The target is an (S)-ureidoglycine aminohydrolase cupin domain-containing protein.

Target sequence: MVKFDKKKPTQEELTKLGVKEWGTWTKEVSEFPWEYDSKETFYVLEGEAEIASEGETISFGPGDLVTCYSGLKCTWNVKKPIKKHYRFGD

Starting nanobody binder, numbered sequentially like the target: EVQLVESGGGLVQPGGSLRLSCAASGFTIRIYVIAWFRQAPGKEREGVSGIVILLGDTYYADSVKGRFTISSDNAKNTVYLQMNSLRPEDTAVYYCARMRGQAINNLRVVDVKYWGKGTLVTVSS

Predicted starting complex, target first:
Amino acid sequence: MVKFDKKKPTQEELTKLGVKEWGTWTKEVSEFPWEYDSKETFYVLEGEAEIASEGETISFGPGDLVTCYSGLKCTWNVKKPIKKHYRFGD
Amino acid sequence: EVQLVESGGGLVQPGGSLRLSCAASGFTIRIYVIAWFRQAPGKEREGVSGIVILLGDTYYADSVKGRFTISSDNAKNTVYLQMNSLRPEDTAVYYCARMRGQAINNLRVVDVKYWGKGTLVTVSS
Repeated sequence: MVKFDKKKPTQEELTKLGVKEWGTWTKEVSEFPWEYDSKETFYVLEGEAEIASEGETISFGPGDLVTCYSGLKCTWNVKKPIKKHYRFGD
Repeated sequence: EVQLVESGGGLVQPGGSLRLSCAASGFTIRIYVIAWFRQAPGKEREGVSGIVILLGDTYYADSVKGRFTISSDNAKNTVYLQMNSLRPEDTAVYYCARMRGQAINNLRVVDVKYWGKGTLVTVSS
């Protein structure tokens, strides 16, 4: 079951996705539980964080495009103040 | 069934106060972002305030900062919007919303998963 994944997108891919028109989210160093009832795709601009679920952990920082799928129950751990562009839905 | 039911709207004079309530059912608000949006006649629906229930983080649009306060009561599964120093430009239908994910920094209509039916607030002398 795919919970989350990440990749390093090309500039062409970012342009096609329209990432600059997505929402913007920031968060200070913190740790919190979270659940996804909608798919989120986000592109990290600054900072560093991890998402852990059921013994699996994904770490990400600037330049990563991350997808968190609907049904994911997890813990976010923001290691360095993060800034990301995000979009919900397919 | 997820429902959000707003109450507390009404007619008030400029400078007055109202407290809106959003009673949630079909889910527990604890791990969600609950927000208030409003739509004035002839305008697009806009975000007013939001709260990340679990974390207590709050957001206010610049137009309402210092006048409006969002809060929650987990035991009652309810979110409140205390609106003080009301102005005619605050006249609108106010909607409670459950946001997708944890996005609070910019309350966008496209990020709403469930809407309430709305409650009318009229600020008129």

All structures and outcomes here are computed, not measured.

How do the binder substitutions I29S, G101E and N105P affect binding?

Prediction: Neutral; binding is essentially unaltered. S29 in CDR1 brushes the target's E35 and D37, while E101 in CDR3 makes no more contact than glycine did. P105 gives up packing on the target's W25 and a hydrogen bond to its T26 backbone. Gains and losses may cancel.

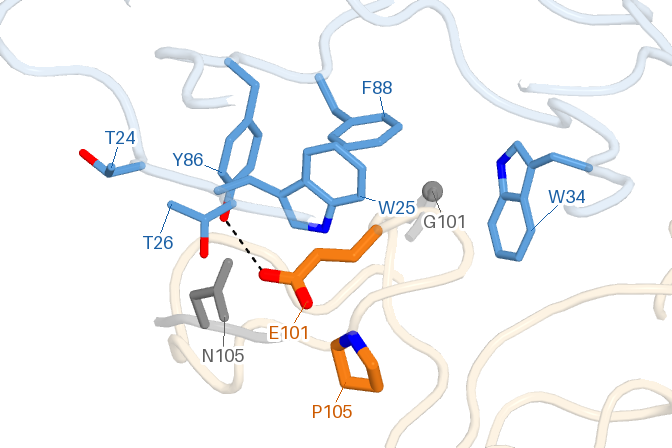
G101E and N105P near target W25, T26, W34 and F88, with old side chains gray, new ones orange and target residues blue. Only one of the repeated predictions is pictured each time, with dashes for its possible hydrogen bonds; the discussion ignores those that don't recur across predictions.

True or false: with L55W, R98A and I104L, the binder holds the target less well than its parent, the best design so far.

Prediction: False; it binds about as well. In CDR2, the larger W55 extends its packing from the target's F32 to K27 and W34, perhaps offsetting the loss of R98's salt bridge to target D37. Residue 104 still only grazes target W25.

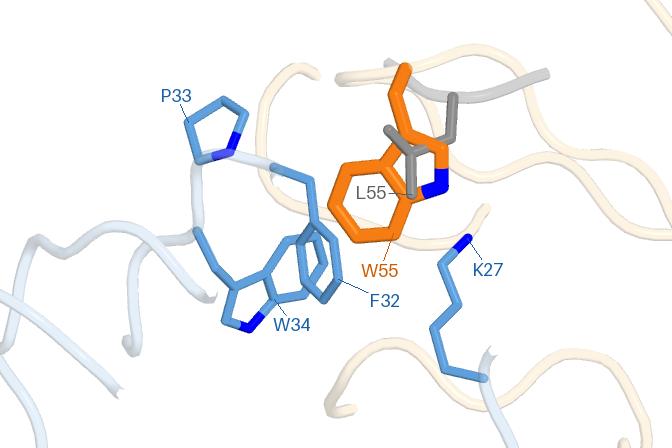
L55W beside target K27, F32, P33 and W34.

Will G101F, N106M and R108S let the binder engage the target more strongly?

Prediction: No, less strongly. The mutant has no reliable pose, so the cause is uncertain. Phenylalanine may crowd the target's W34 and F88, and methionine is a poor replacement for N106 as a hydrogen-bond partner of target Y86.

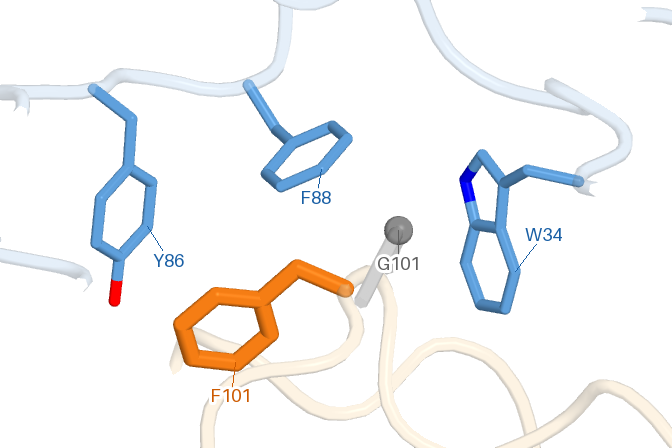
G101F near target W34, Y86 and F88.

Is the R98S, A103S, I104V mutant a gain or a loss for binding?

Prediction: Seemingly a loss, with no dependable model of the complex. Serine cannot supply R98's salt bridge to target D37, and it adds polarity where A103 rests on target Y86. The earlier R98A mutant held up without that bridge, so its loss may not be the whole explanation.

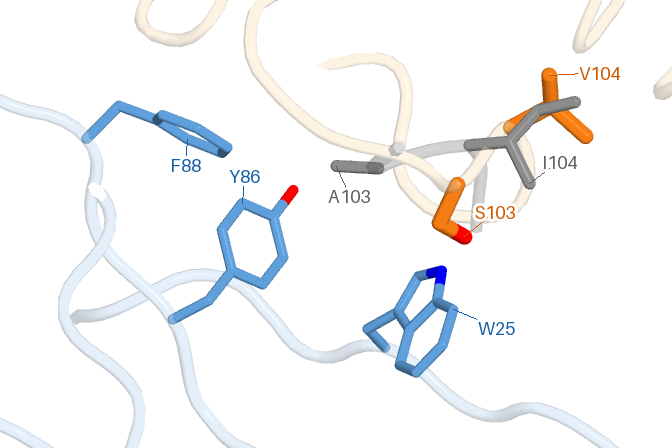
A103S and I104V near target W25, Y86 and F88.

Would the I29S mutant bind more weakly or more strongly than the parent?

Prediction: Far more strongly, most likely, and it becomes the parent. I29 has no lasting contact, and serine only skims the target's E35 and D37. However, the binder's neighbouring R30 gains a backbone hydrogen bond and a salt bridge to E35, so the small polar residue may help CDR1 settle against this acidic patch. G101E and N105P together apparently masked the benefit earlier.

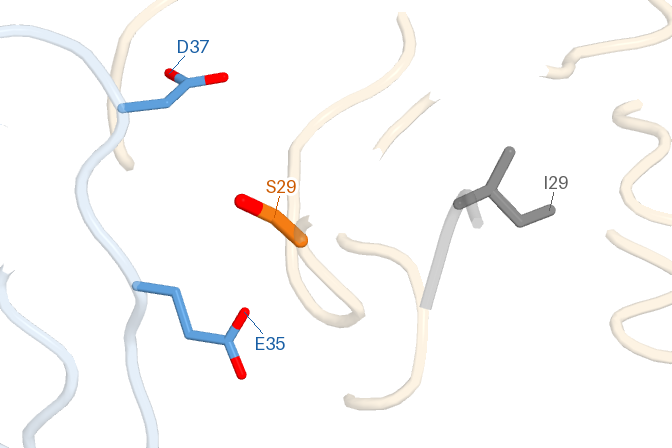
I29S near target E35 and D37, with the old binder laid onto the new pose.

Do Y32L, L55Y and A103I damage the interface?

Prediction: Yes, binding likely suffers badly, and no trustworthy pose emerges. In the parent, L55 lies on the target's F32 and P33, and A103 on its W25 and Y86. Branched isoleucine may not fit alanine's space, but the three substitutions cannot be separated.

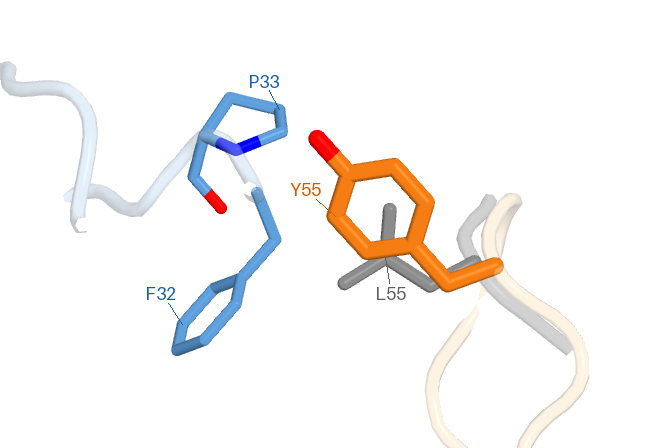
L55Y beside target F32 and P33, with the mutant laid onto the parent's pose.

What effect do I31M, Y32V and D111L have on binding?

Prediction: Strongly unfavourable, with the binder's placement left uncertain. The parent's I31 sits against target P33 and W34, and its Y32 lightly touches W34, so reshaping both may unsettle CDR1. Leucine also cannot make D111's hydrogen bond to target Y86.

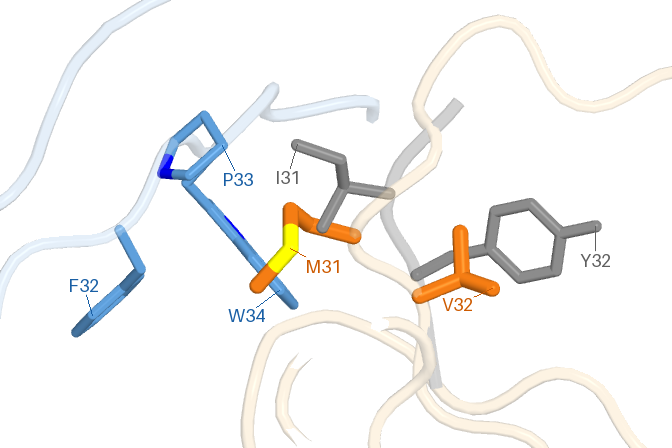
I31M and Y32V near target F32, P33 and W34.

True or false: with R30V, R100S and R108Y, the binder no longer binds as well as the parent.

Prediction: True, it binds far less well. V30 keeps the backbone hydrogen bond to target E35 but loses the salt bridge. S100 still meets target F88 but drops the hydrogen bond to S38, and Y108 no longer rests on target G23. Removing three arginines may also weaken attraction to the target's acidic residues.

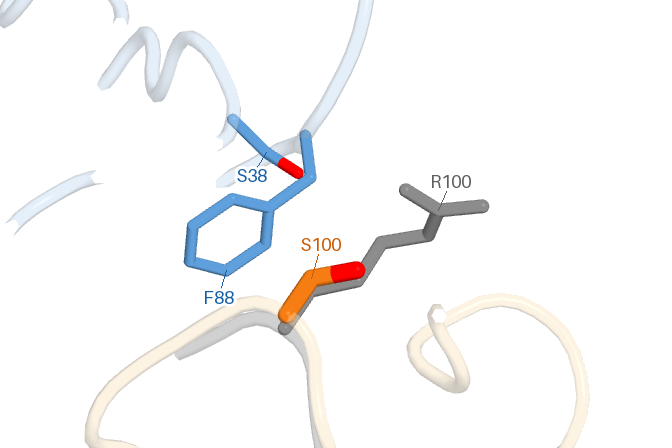
R100S beside target S38 and F88.

Will R30S make the binder grip the target more strongly?

Prediction: No, about as strongly, so the parent stays. Serine preserves the backbone hydrogen bond to target E35 and trades the salt bridge for another hydrogen bond. A positive charge seems dispensable here.

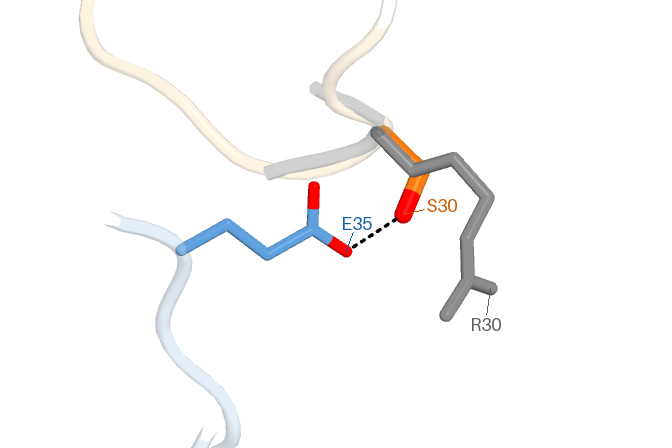
R30S beside target E35.

Do R30S, R100K and I104T add up to a gain or a loss?

Prediction: Seemingly a gain, and all three carry forward. S30 again hydrogen-bonds to target E35. K100 replaces arginine's hydrogen bond to target S38 with packing and stays on F88. T104 settles on target W25, where isoleucine had no stable contact, and the binder's A103 backbone now hydrogen-bonds to that tryptophan. Since R30S alone is neutral, the CDR3 pair probably contributes.

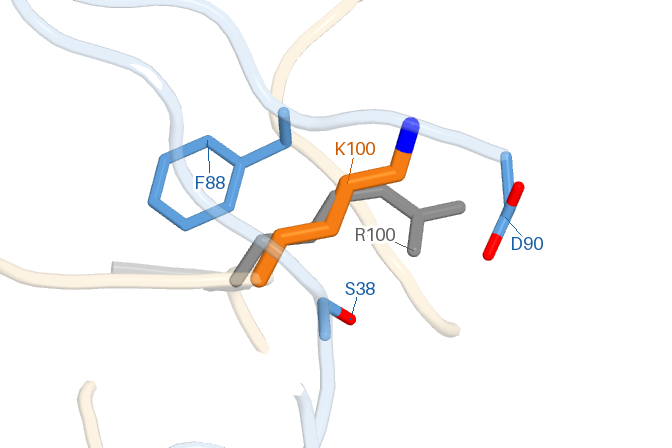
R100K near target S38, F88 and D90.

Would the M99L, K100R, T104I mutant be a weaker or a stronger binder than the parent?

Prediction: Weaker, most likely. R100 recovers its hydrogen bond to target S38, but the binder's K113 loses its own. Residue 104's packing and A103's hydrogen bond to target W25 both disappear. Residue 99 has no persistent contact either way, which points tentatively to the two reversions.

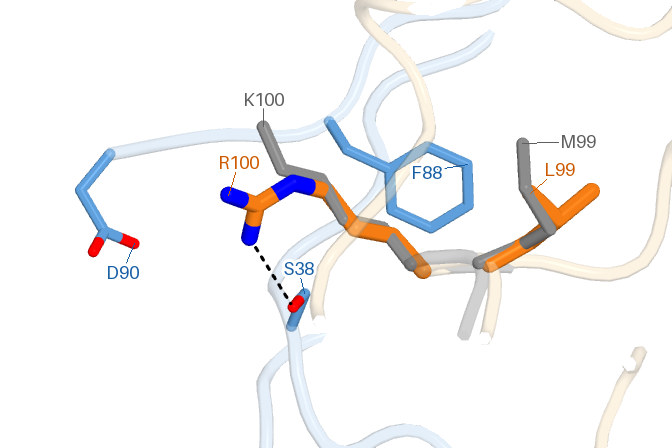
K100R and M99L near target S38, F88 and D90.

Is the interface harmed by I31L, Y59W and T104K?

Prediction: Yes, binding likely suffers greatly. L31 retains the packing on target P33 and W34, while W59 loses tyrosine's faint contact with target K27. The long, charged K104 only grazes target W25 and T26, and A103's hydrogen bond to W25 goes. These modest shifts do not fully explain so large a drop.

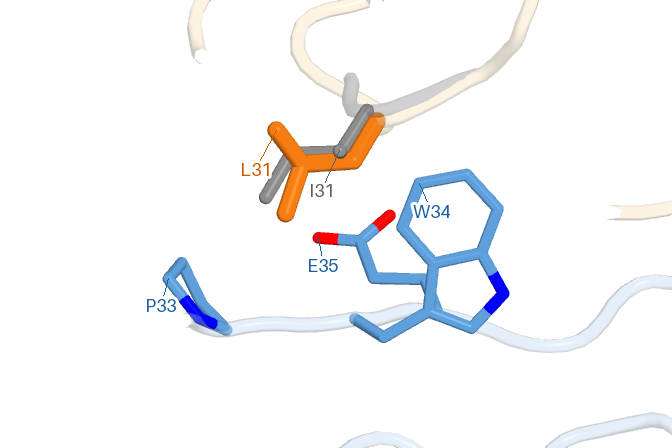
I31L beside target P33, W34 and E35.

Characterise the effect of L55I, K100R and Q102P on binding.

Prediction: Unfavourable; binding suffers. The parent's Q102 hydrogen-bonds to target W25 and nestles against W25, F32 and W34. Proline, short and unable to donate a hydrogen bond, keeps only W34, a plausible cause. I55 also loosens its hold on target P33, and R100 again bonds to target S38 while K113 lets go of it.

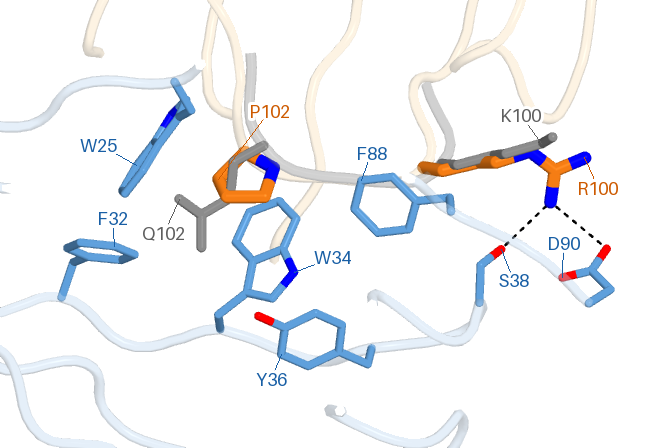
Q102P and K100R near target W25, F32, W34, S38 and F88.

True or false: G101T leaves the binder with a poorer hold on the target than the parent has.

Prediction: True, much poorer. Threonine packs on target F88, which glycine only brushes, but Q102 leaves target F32, and both A103's hydrogen bond and T104's packing on target W25 vanish. CDR3 probably needs glycine's small size or backbone freedom, consistent with the earlier glutamate and phenylalanine mutants.

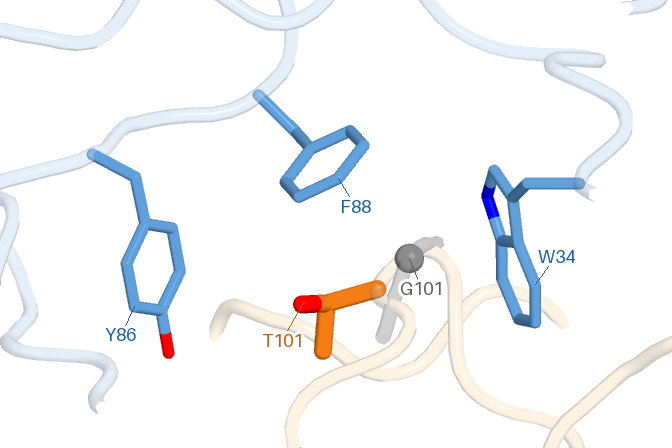
G101T near target W34, Y86 and F88.

Will R98S, T104N and K113T strengthen the binder's engagement with the target?

Prediction: No, they weaken it greatly. In the parent, R98 and K113 both form salt bridges to target D37, and K113 also hydrogen-bonds to its backbone and to S38. The short, neutral replacements lose all of this, which N104's new hydrogen bond to target W25 apparently cannot offset.

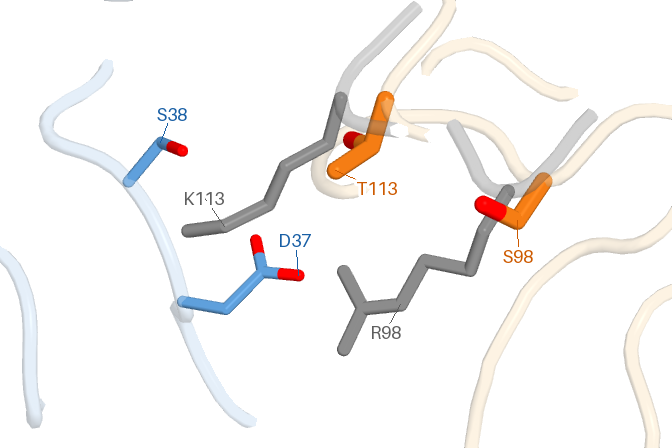
K113T and R98S near target D37 and S38.

Would you call the S29N, Y59D, R108H mutant a gain or a loss for binding?

Prediction: Seemingly a gain, and it becomes the parent. Reaching further than serine, N29 hydrogen-bonds to the target's E35 backbone and packs on D37. D59 has no sustained contact, and H108 only skims target G23 and Y86. The binder's Q102 gains target W76 and a hydrogen bond to K84 but leaves F32, while A103 and T104 release W25. N29 offers the most direct explanation, though it is not tested alone.

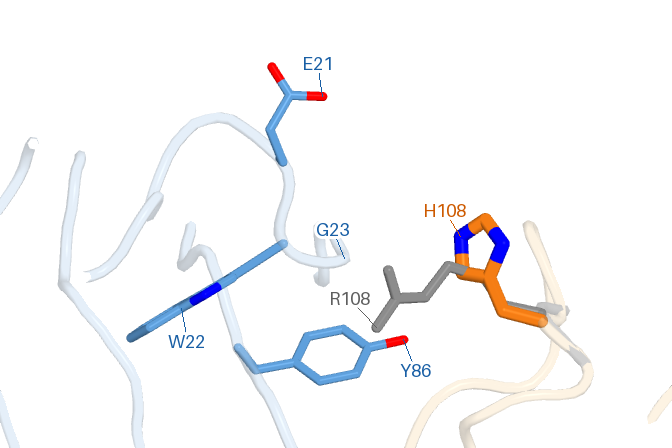
R108H near target E21, W22, G23 and Y86.

This last mutant is the best overall, with a confidently modelled interface and far better predicted binding than the start. It carries I29N, R30S, Y59D, R100K, I104T and R108H.

Final sequence: EVQLVESGGGLVQPGGSLRLSCAASGFTNSIYVIAWFRQAPGKEREGVSGIVILLGDTDYADSVKGRFTISSDNAKNTVYLQMNSLRPEDTAVYYCARMKGQATNNLHVVDVKYWGKGTLVTVSS

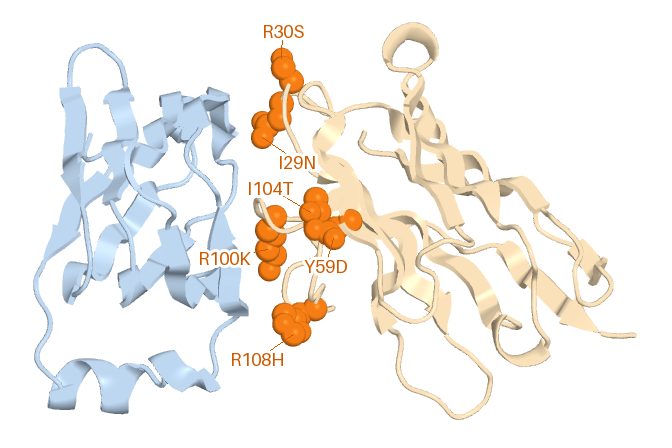
The final complex, target pale blue and binder pale orange, with side chains that differ from the start as orange spheres.

Against the target's E35 and D37, the predictions favour a compact polar residue at binder position 29, with serine or arginine at 30. They favour positive side chains at 98 and 113 for target D37, lysine at 100 along S38 and F88, and aspartate at 57 opposite K27. The target's F32, P33 and W34 suit hydrophobic partners such as I31 and L55. Glutamine at 102 lies among target W25, W34 and W76 while hydrogen-bonding to K84, and threonine at 104 appears in both of the latest improvements.

The predictions argue against replacing G101 and, less certainly because other substitutions accompany them, against proline at 102, bulk at 103, or removing both positive partners of target D37.